The target is NADH ubiquinone oxidoreductase from Rhodobacterales, or possibly one domain of it.

Target sequence: MIDRFTRRGALALLIALPAALQARDMTIDDFTGDAAARWRFFTDQVMGGVSTGTLTFGTLDGEAAMQITGDVSTENRGGFVQARHDLPGGLPSDTSALRIRALGNGQRYFLHLRTSGMMLPGQYWQAGFDAGPDWSEVTLPLSAFKPSGNLVRRPPSGDTIRSVALVAYGRDHQAEVALSRIDAL

Starting binder sequence: MEKRVKIRFTDEEWKDLFPLLRWIGDVDPDSKIENDDKNEIVIITLYKEKDLEVVLKHLKEYKIDYEILN

Here is the predicted structure of the unmutated complex.
Amino acid sequence: MIDRFTRRGALALLIALPAALQARDMTIDDFTGDAAARWRFFTDQVMGGVSTGTLTFGTLDGEAAMQITGDVSTENRGGFVQARHDLPGGLPSDTSALRIRALGNGQRYFLHLRTSGMMLPGQYWQAGFDAGPDWSEVTLPLSAFKPSGNLVRRPPSGDTIRSVALVAYGRDHQAEVALSRIDAL
Amino acid sequence: MEKRVKIRFTDEEWKDLFPLLRWIGDVDPDSKIENDDKNEIVIITLYKEKDLEVVLKHLKEYKIDYEILN
Repeated sequence: MIDRFTRRGALALLIALPAALQARDMTIDDFTGDAAARWRFFTDQVMGGVSTGTLTFGTLDGEAAMQITGDVSTENRGGFVQARHDLPGGLPSDTSALRIRALGNGQRYFLHLRTSGMMLPGQYWQAGFDAGPDWSEVTLPLSAFKPSGNLVRRPPSGDTIRSVALVAYGRDHQAEVALSRIDAL
Repeated sequence: MEKRVKIRFTDEEWKDLFPLLRWIGDVDPDSKIENDDKNEIVIITLYKEKDLEVVLKHLKEYKIDYEILN
């Protein structure tokens, strides 16, 4: 059958792969329902920092969303506010990227991943993105996530991921960032 | 159980210690982290044996100097 479509039709099938192939995407959260129960918010105050912030859920610019607002300070060796979603079953093992739909104040924010099977559960993988004033999609390949600390490791695989966090991190700034969607690709 | 761990760190080691301290604050809100930044000492008070095991494993892996207090 495929050989009979060796002209540009076979290439068109590969190029025009329907959105149904992308329907193997797994929604991590679309921020509907009881989204507040799925996310834990905390700041560097847990370890003596002075950052402040809030996590809110609601409609923002027409989309159900989670929003961090706050004042991030690196004082007292701090420098974060974050919202974390636990993923005790992990993500599909063939996950190649995370896709987010984000809106913010033009500052740079991060996703942090934690994985099972590491000796050090405090370790994380980090990828950054800029959150502009209009809703936009950002795709963050798993291969683009960088490990914390000096240890060299392979990129995380989807089945080992145990949490994802939205983090305002690493410098003094006003945090204002929202997600309306996060998917595993 | 109540166990206190005194940690001495350098500025270079801080980047490896920070994720551990964040993790502790996340998994047990009753834990205590006392940061004496002037002397580069952190004292952690832990109430769960499994958390102590994780902390000690992390400190040993990164070769961060520590002492268990009575």

Every structure and outcome here is a computational prediction about the binding interface, not a measurement.

## Trial 1: Position 40

Problem: Does p.Glu40Leu improve the binder's modelled fit to the target?

Solution: No, predicted binding is about the same, so the starting sequence remains the working design. On the binder's third strand, glutamate and leucine alike only graze target Arg77, which may explain why losing the charge matters little.

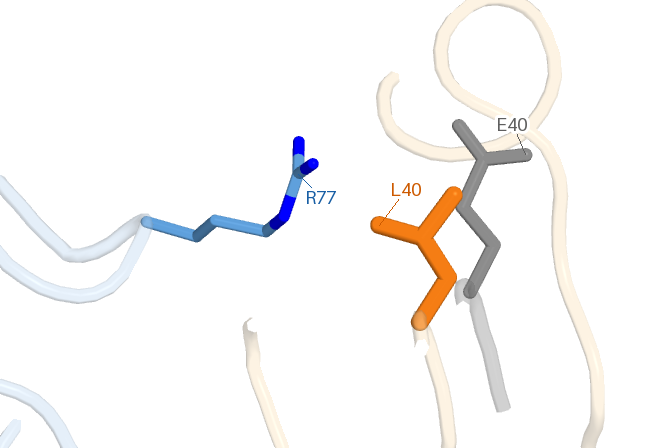
The p.Glu40Leu site, with the old side chain in gray, the new one in orange and target Arg77 in blue. In every panel, a dashed line is a polar contact in that particular model; the text follows the consensus of the predictions, so the two can differ.

## Trial 2: Position 25

Problem: Judge the p.Gly25Trp variant: does predicted binding drop?

Solution: Yes, it drops, and glycine stays. Gly25, in the binder's first helix, brushes target Arg40 and Val46. With tryptophan, the binder cannot be placed reliably, perhaps because there is no room for so large a side chain.

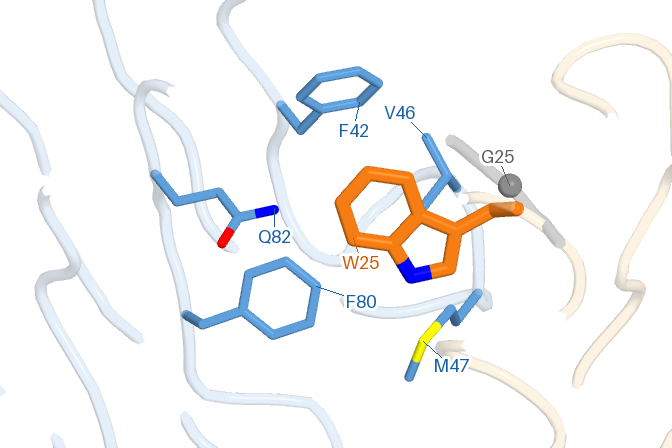
The p.Gly25Trp site with target Phe42, Val46, Met47, Phe80 and Gln82.

## Trial 3: Position 54

Problem: Could p.Val54Phe weaken the modelled interaction?

Solution: Yes, it is predicted to, so valine is kept. Val54, in the binder's second helix, rests against target Pro121, while the variant's placement is uncertain. A compact side chain may fit against the proline more easily than an aromatic ring.

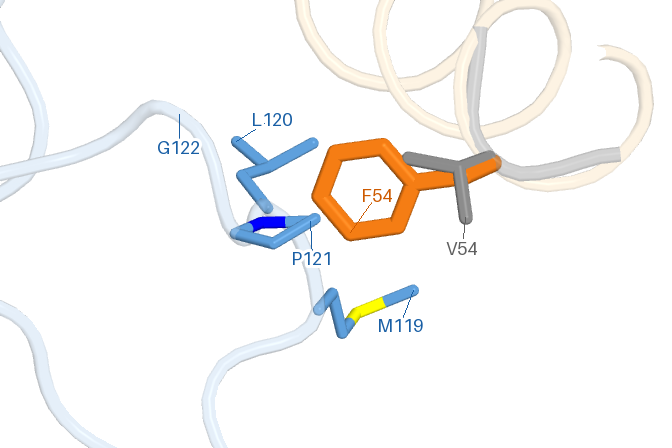
The p.Val54Phe variant laid onto the earlier design's pose, with target Met119, Leu120, Pro121 and Gly122.

## Trial 4: Position 33

Problem: Does p.Ile33Tyr improve complementarity at the interface?

Solution: Yes, predicted binding improves, and Tyr33 joins the working design. From the binder's second strand, isoleucine touches target Val46 and Met47, whereas tyrosine covers Met47 and Gly48. Its flat ring plausibly suits the backbone that glycine leaves exposed.

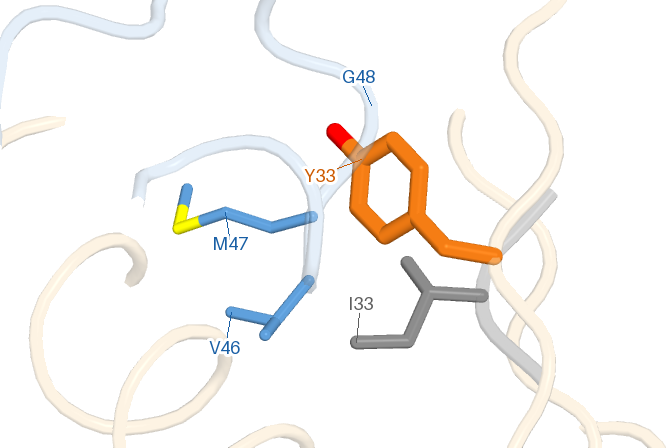
The p.Ile33Tyr site with target Val46, Met47 and Gly48.

## Trial 5: Position 58

Problem: Judge p.His58Glu: does computed binding fall?

Solution: Yes, it falls, and histidine stays. In the binder's second helix, His58 only skims target Leu120. Glutamate lies more closely against it, but elsewhere binder Arg22 loses contact with target Phe42. That loss may outweigh the local gain, though the contacts do not settle it.

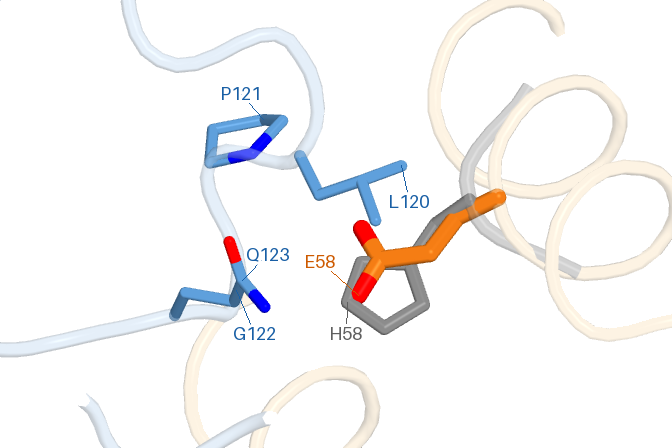
The p.His58Glu site with target Leu120, Pro121, Gly122 and Gln123.

## Trial 6: Position 11

Problem: Could p.Asp11Tyr loosen the binder's predicted hold?

Solution: Yes, the prediction is far worse, and the mutation is discarded. Asp11, in the binder's first helix, forms a salt bridge with target Arg77. Neutral tyrosine cannot supply that charge pairing, a likely reason why no dependable complex emerges.

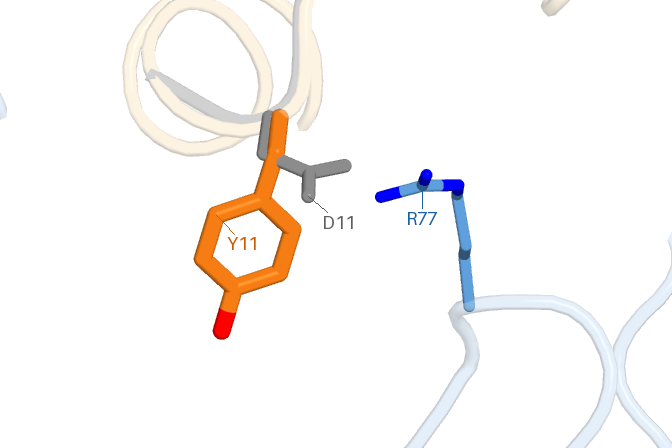
The p.Asp11Tyr variant laid onto the earlier design's pose, with target Arg77.

## Trial 7: Position 16

Problem: Does p.Asp16Asn make the two surfaces a better match?

Solution: Yes, modelled binding improves, and Asn16 is carried forward. In the binder's first helix, aspartate lightly touches target Gly149, and asparagine just reaches both Ser148 and Gly149. The mutation removes a charge while keeping a similar shape, but such faint contacts do not explain the gain.

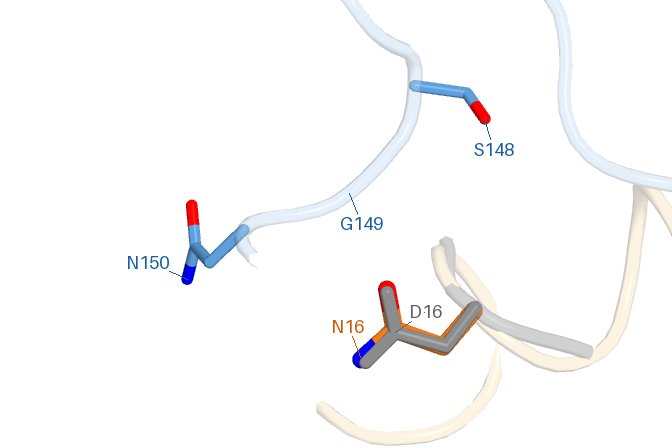
The p.Asp16Asn site with target Ser148, Gly149 and Asn150.

## Trial 8: Position 26

Problem: Consider the p.Asp26His variant: does predicted binding drop?

Solution: Yes, steeply, so aspartate remains. Asp26, in the binder's first helix, forms salt bridges with target Arg40, Arg84 and Arg114, makes a backbone hydrogen bond to Arg40 and leans on Phe42. Histidine leaves the binder's position in doubt, probably because a mostly neutral ring cannot balance this cluster of positive charges.

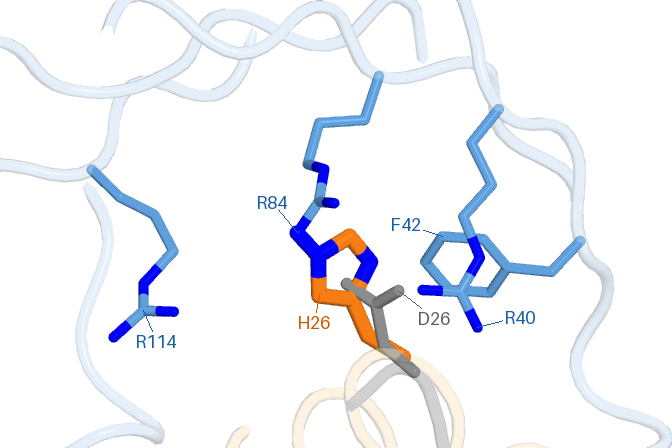
The p.Asp26His site with target Arg40, Phe42, Arg84 and Arg114.

## Trial 9: Positions 9, 33, 40 and 54

Problem: Could p.Phe9Tyr + p.Tyr33Phe + p.Glu40Leu + p.Val54Glu weaken the computed interaction?

Solution: Yes, much weaker binding is expected, and none is kept. In the working design, Phe9 on the first strand lies against target Arg77, Tyr33 against target Met47 and Gly48, and Val54 against target Pro121, while binder Glu40 hardly reaches Arg77. The variant gives no trustworthy arrangement, and no single mutation can be blamed.

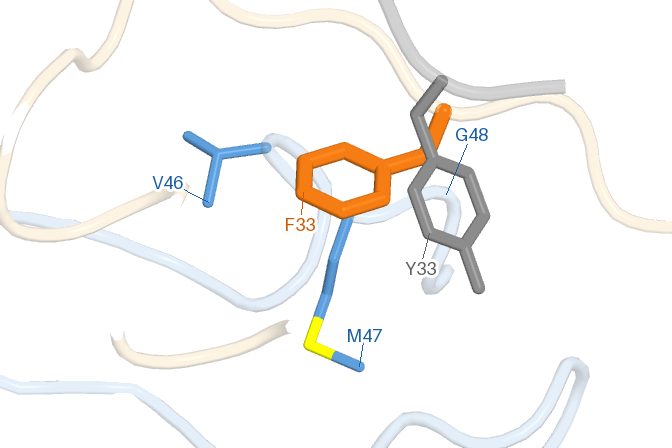
The p.Tyr33Phe site with target Val46, Met47 and Gly48.

## Trial 10: Position 22

Problem: Does p.Arg22Met improve complementarity with the target?

Solution: Yes, predicted binding improves, and Met22 enters the working design. From the binder's first helix, arginine contacts target Phe42, Phe80 and Tyr124 and hydrogen bonds to Gln82 and His112. Methionine gives up those bonds and nestles against Phe80, His112 and Tyr124. This aromatic patch, close to target Arg114, may prefer a flexible nonpolar chain to another positive charge.

Elsewhere, binder Phe18 gains contact with target Gly78, and binder Trp23 with target Arg114. Binder Pro19 trades target Gly122 for Ser148, and binder His58 leaves target Leu120.

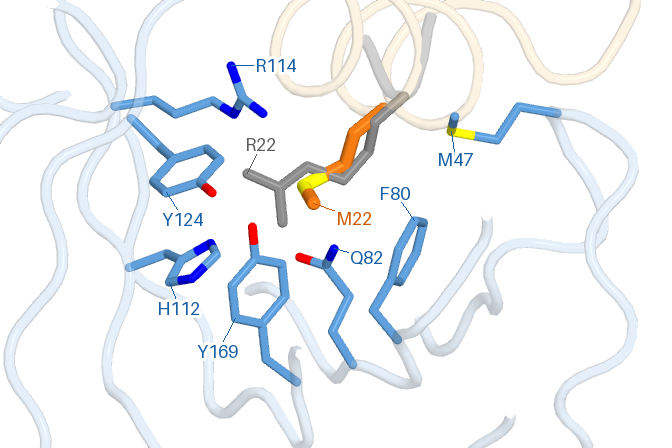
The p.Arg22Met site with target residues including Phe80, Gln82, His112, Arg114 and Tyr124.

## Trial 11: Position 58

Problem: Judge p.His58Glu with binder Met22 in place: does modelled binding decline?

Solution: Yes, sharply, and the working design is unchanged. Binder His58 now sits against target Gly122, and glutamate yields no convincing placement. Losing the ring's packing may matter in this setting, but the size of the drop is unexplained.

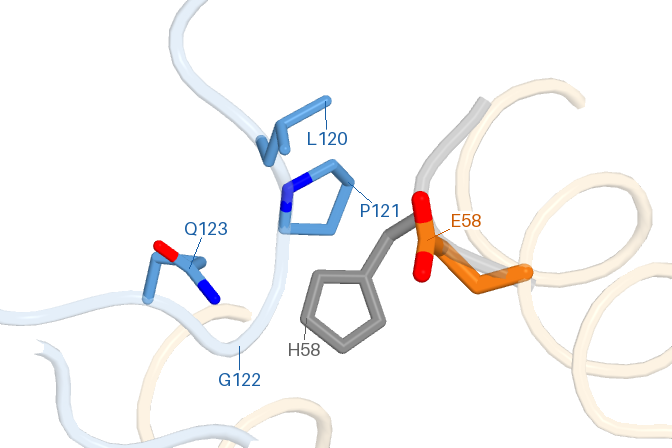
The p.His58Glu mutation beside target Leu120, Pro121, Gly122 and Gln123.

## Trial 12: Positions 18 and 40

Problem: Could p.Phe18Lys + p.Glu40Met weaken the predicted interaction?

Solution: Unlikely; the pair is expected to strengthen it, and both are kept. In the binder's first helix, Phe18 touches target Met47, Gly78, Phe80 and Tyr169. Lysine retains the Tyr169 contact and hydrogen bonds to the Gly78 backbone, as befits a carbon chain tipped with an amine. Binder Met40 grazes target Arg77, whereas Glu40 has no lasting contact.

Binder Leu20 and Val54 gain contacts with target Gly122 and Gly117, respectively, and binder Lys57 hydrogen bonds to the target's Met118 backbone. Binder Met22, Trp23 and Glu61 lose some packing. Lys18 looks the likelier contributor, but it is not tested alone.

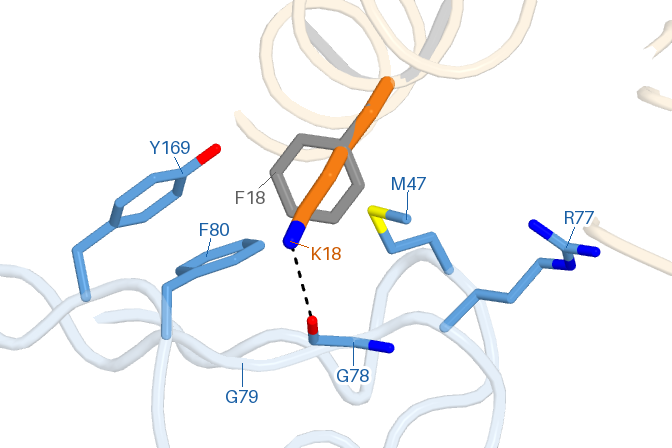
The p.Phe18Lys site with target residues including Met47, Gly78, Phe80 and Tyr169.

## Trial 13: Positions 35 and 58

Problem: Does p.Asn35Val + p.His58Glu improve the fit at the interface?

Solution: No, predicted binding is far worse, and neither is adopted. On the binder's second strand, Val35 reaches target Asn76 and Arg77, where asparagine has no steady partner. Binder His58 touches target Pro121 and Gly122 and hydrogen bonds to the Pro121 backbone; glutamate touches Leu120 and Pro121 without that bond.

Binder Met22 and Trp23 gain packing, but the hydrogen bonds from binder Pro19 to target Arg114 and binder Lys57 to target Met118 vanish, and binder Val54 leaves target Gly117. The added packing apparently cannot repay these losses.

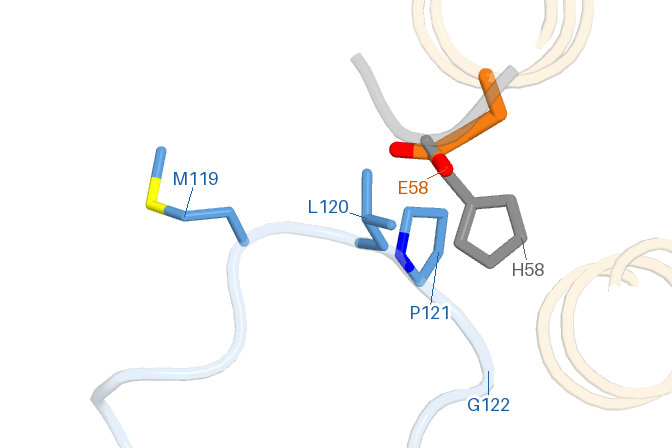
The p.His58Glu site with target Met119, Leu120, Pro121 and Gly122.

## Trial 14: Positions 16, 58, 62 and 66

Problem: Judge p.Asn16Asp + p.His58Glu + p.Tyr62Phe + p.Tyr66Phe: does predicted binding drop?

Solution: No, it climbs, and all four join the working design. The restored binder Asp16 replaces glancing contacts with packing and hydrogen bonds to target Asn150, plus a backbone hydrogen bond to Gln123. Binder Glu58 gives up histidine's bond to target Pro121, lies against Leu120 and Gly122, and hydrogen bonds to Gln123 and the Gly122 backbone.

In the binder's second helix, Tyr62 hydrogen bonds to target Gln123 and touches Gly149 and Leu151; phenylalanine simply rests on Gln123 and Leu151. Position 66, on the binder's fourth strand, has no persistent target contact either way. Binder Glu12 gains a hydrogen bond to target Asn150, and binder Leu20 now pairs backbones with target Gly122.

Removing the Tyr62 hydroxyl may free target Gln123 to partner binder Glu58, which could explain why glutamate is accommodated here and not earlier. No variant isolates that effect.

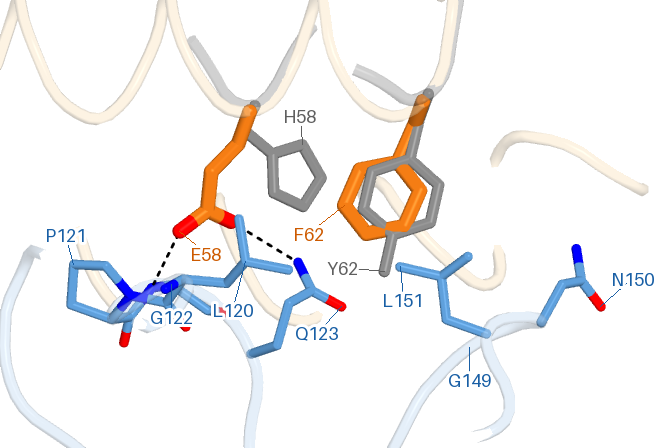
The p.His58Glu + p.Tyr62Phe sites with target residues including Leu120, Gly122, Gln123, Asn150 and Leu151.

## Trial 15: Position 22

Problem: Could p.Met22Gln weaken the modelled interaction?

Solution: Yes, a large loss is predicted, so methionine stays. Binder Met22 sits among target Phe80, Tyr124 and Tyr169, while the glutamine variant finds no reliable position. Glutamine is similar in size but polar, so this result and the arginine comparison both suggest a preference for nonpolar packing.

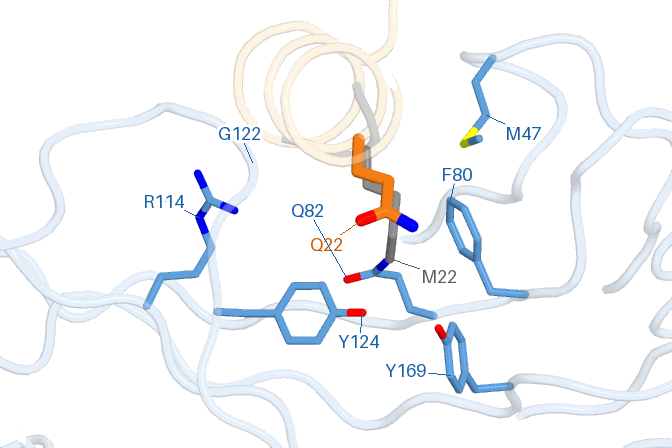
The p.Met22Gln site with target residues including Phe80, Gln82, Tyr124 and Tyr169.

## What the target wants

The best design comes from trial 14 and is predicted to bind far better than the start. It carries p.Phe18Lys + p.Arg22Met + p.Ile33Tyr + p.Glu40Met + p.His58Glu + p.Tyr62Phe + p.Tyr66Phe.

Final binder sequence: MEKRVKIRFTDEEWKDLKPLLMWIGDVDPDSKYENDDKNMIVIITLYKEKDLEVVLKELKEFKIDFEILN

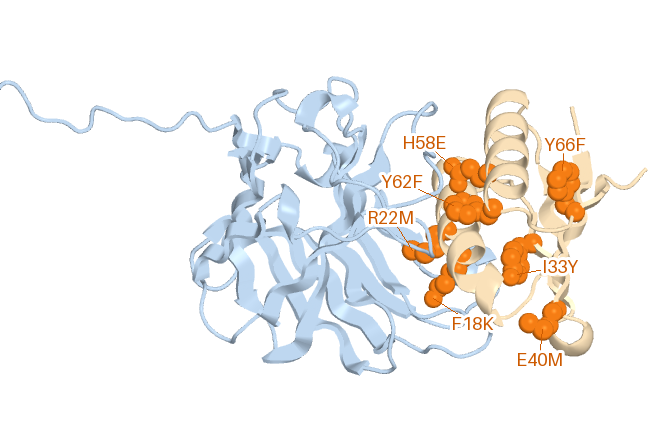
The final complex, with the target pale blue, the binder pale orange and side chains that differ from the start as orange spheres.

The predictions favor an interface carried largely by the binder's first helix. It offers acidic Asp11 to target Arg77, acidic Asp26 to target Arg40 and Arg84, and nonpolar Met22 to the aromatic patch around target Phe80. Binder Lys18, favored as part of a pair, reaches the target's Gly78 backbone. Binder Trp14 and Leu21 cover target Met47, helped by aromatic Tyr33 on the second strand.

Along the target loop from Leu120 to Gln123, the predictions favor a compact valine at binder position 54. They accept Glu58 only in the combination with Asp16, Phe62 and Phe66, where it finds hydrogen bonding partners. They argue against removing the binder's negative charge at 11 or 26, adding large rings at 25 or 54, and placing a polar side chain at 22.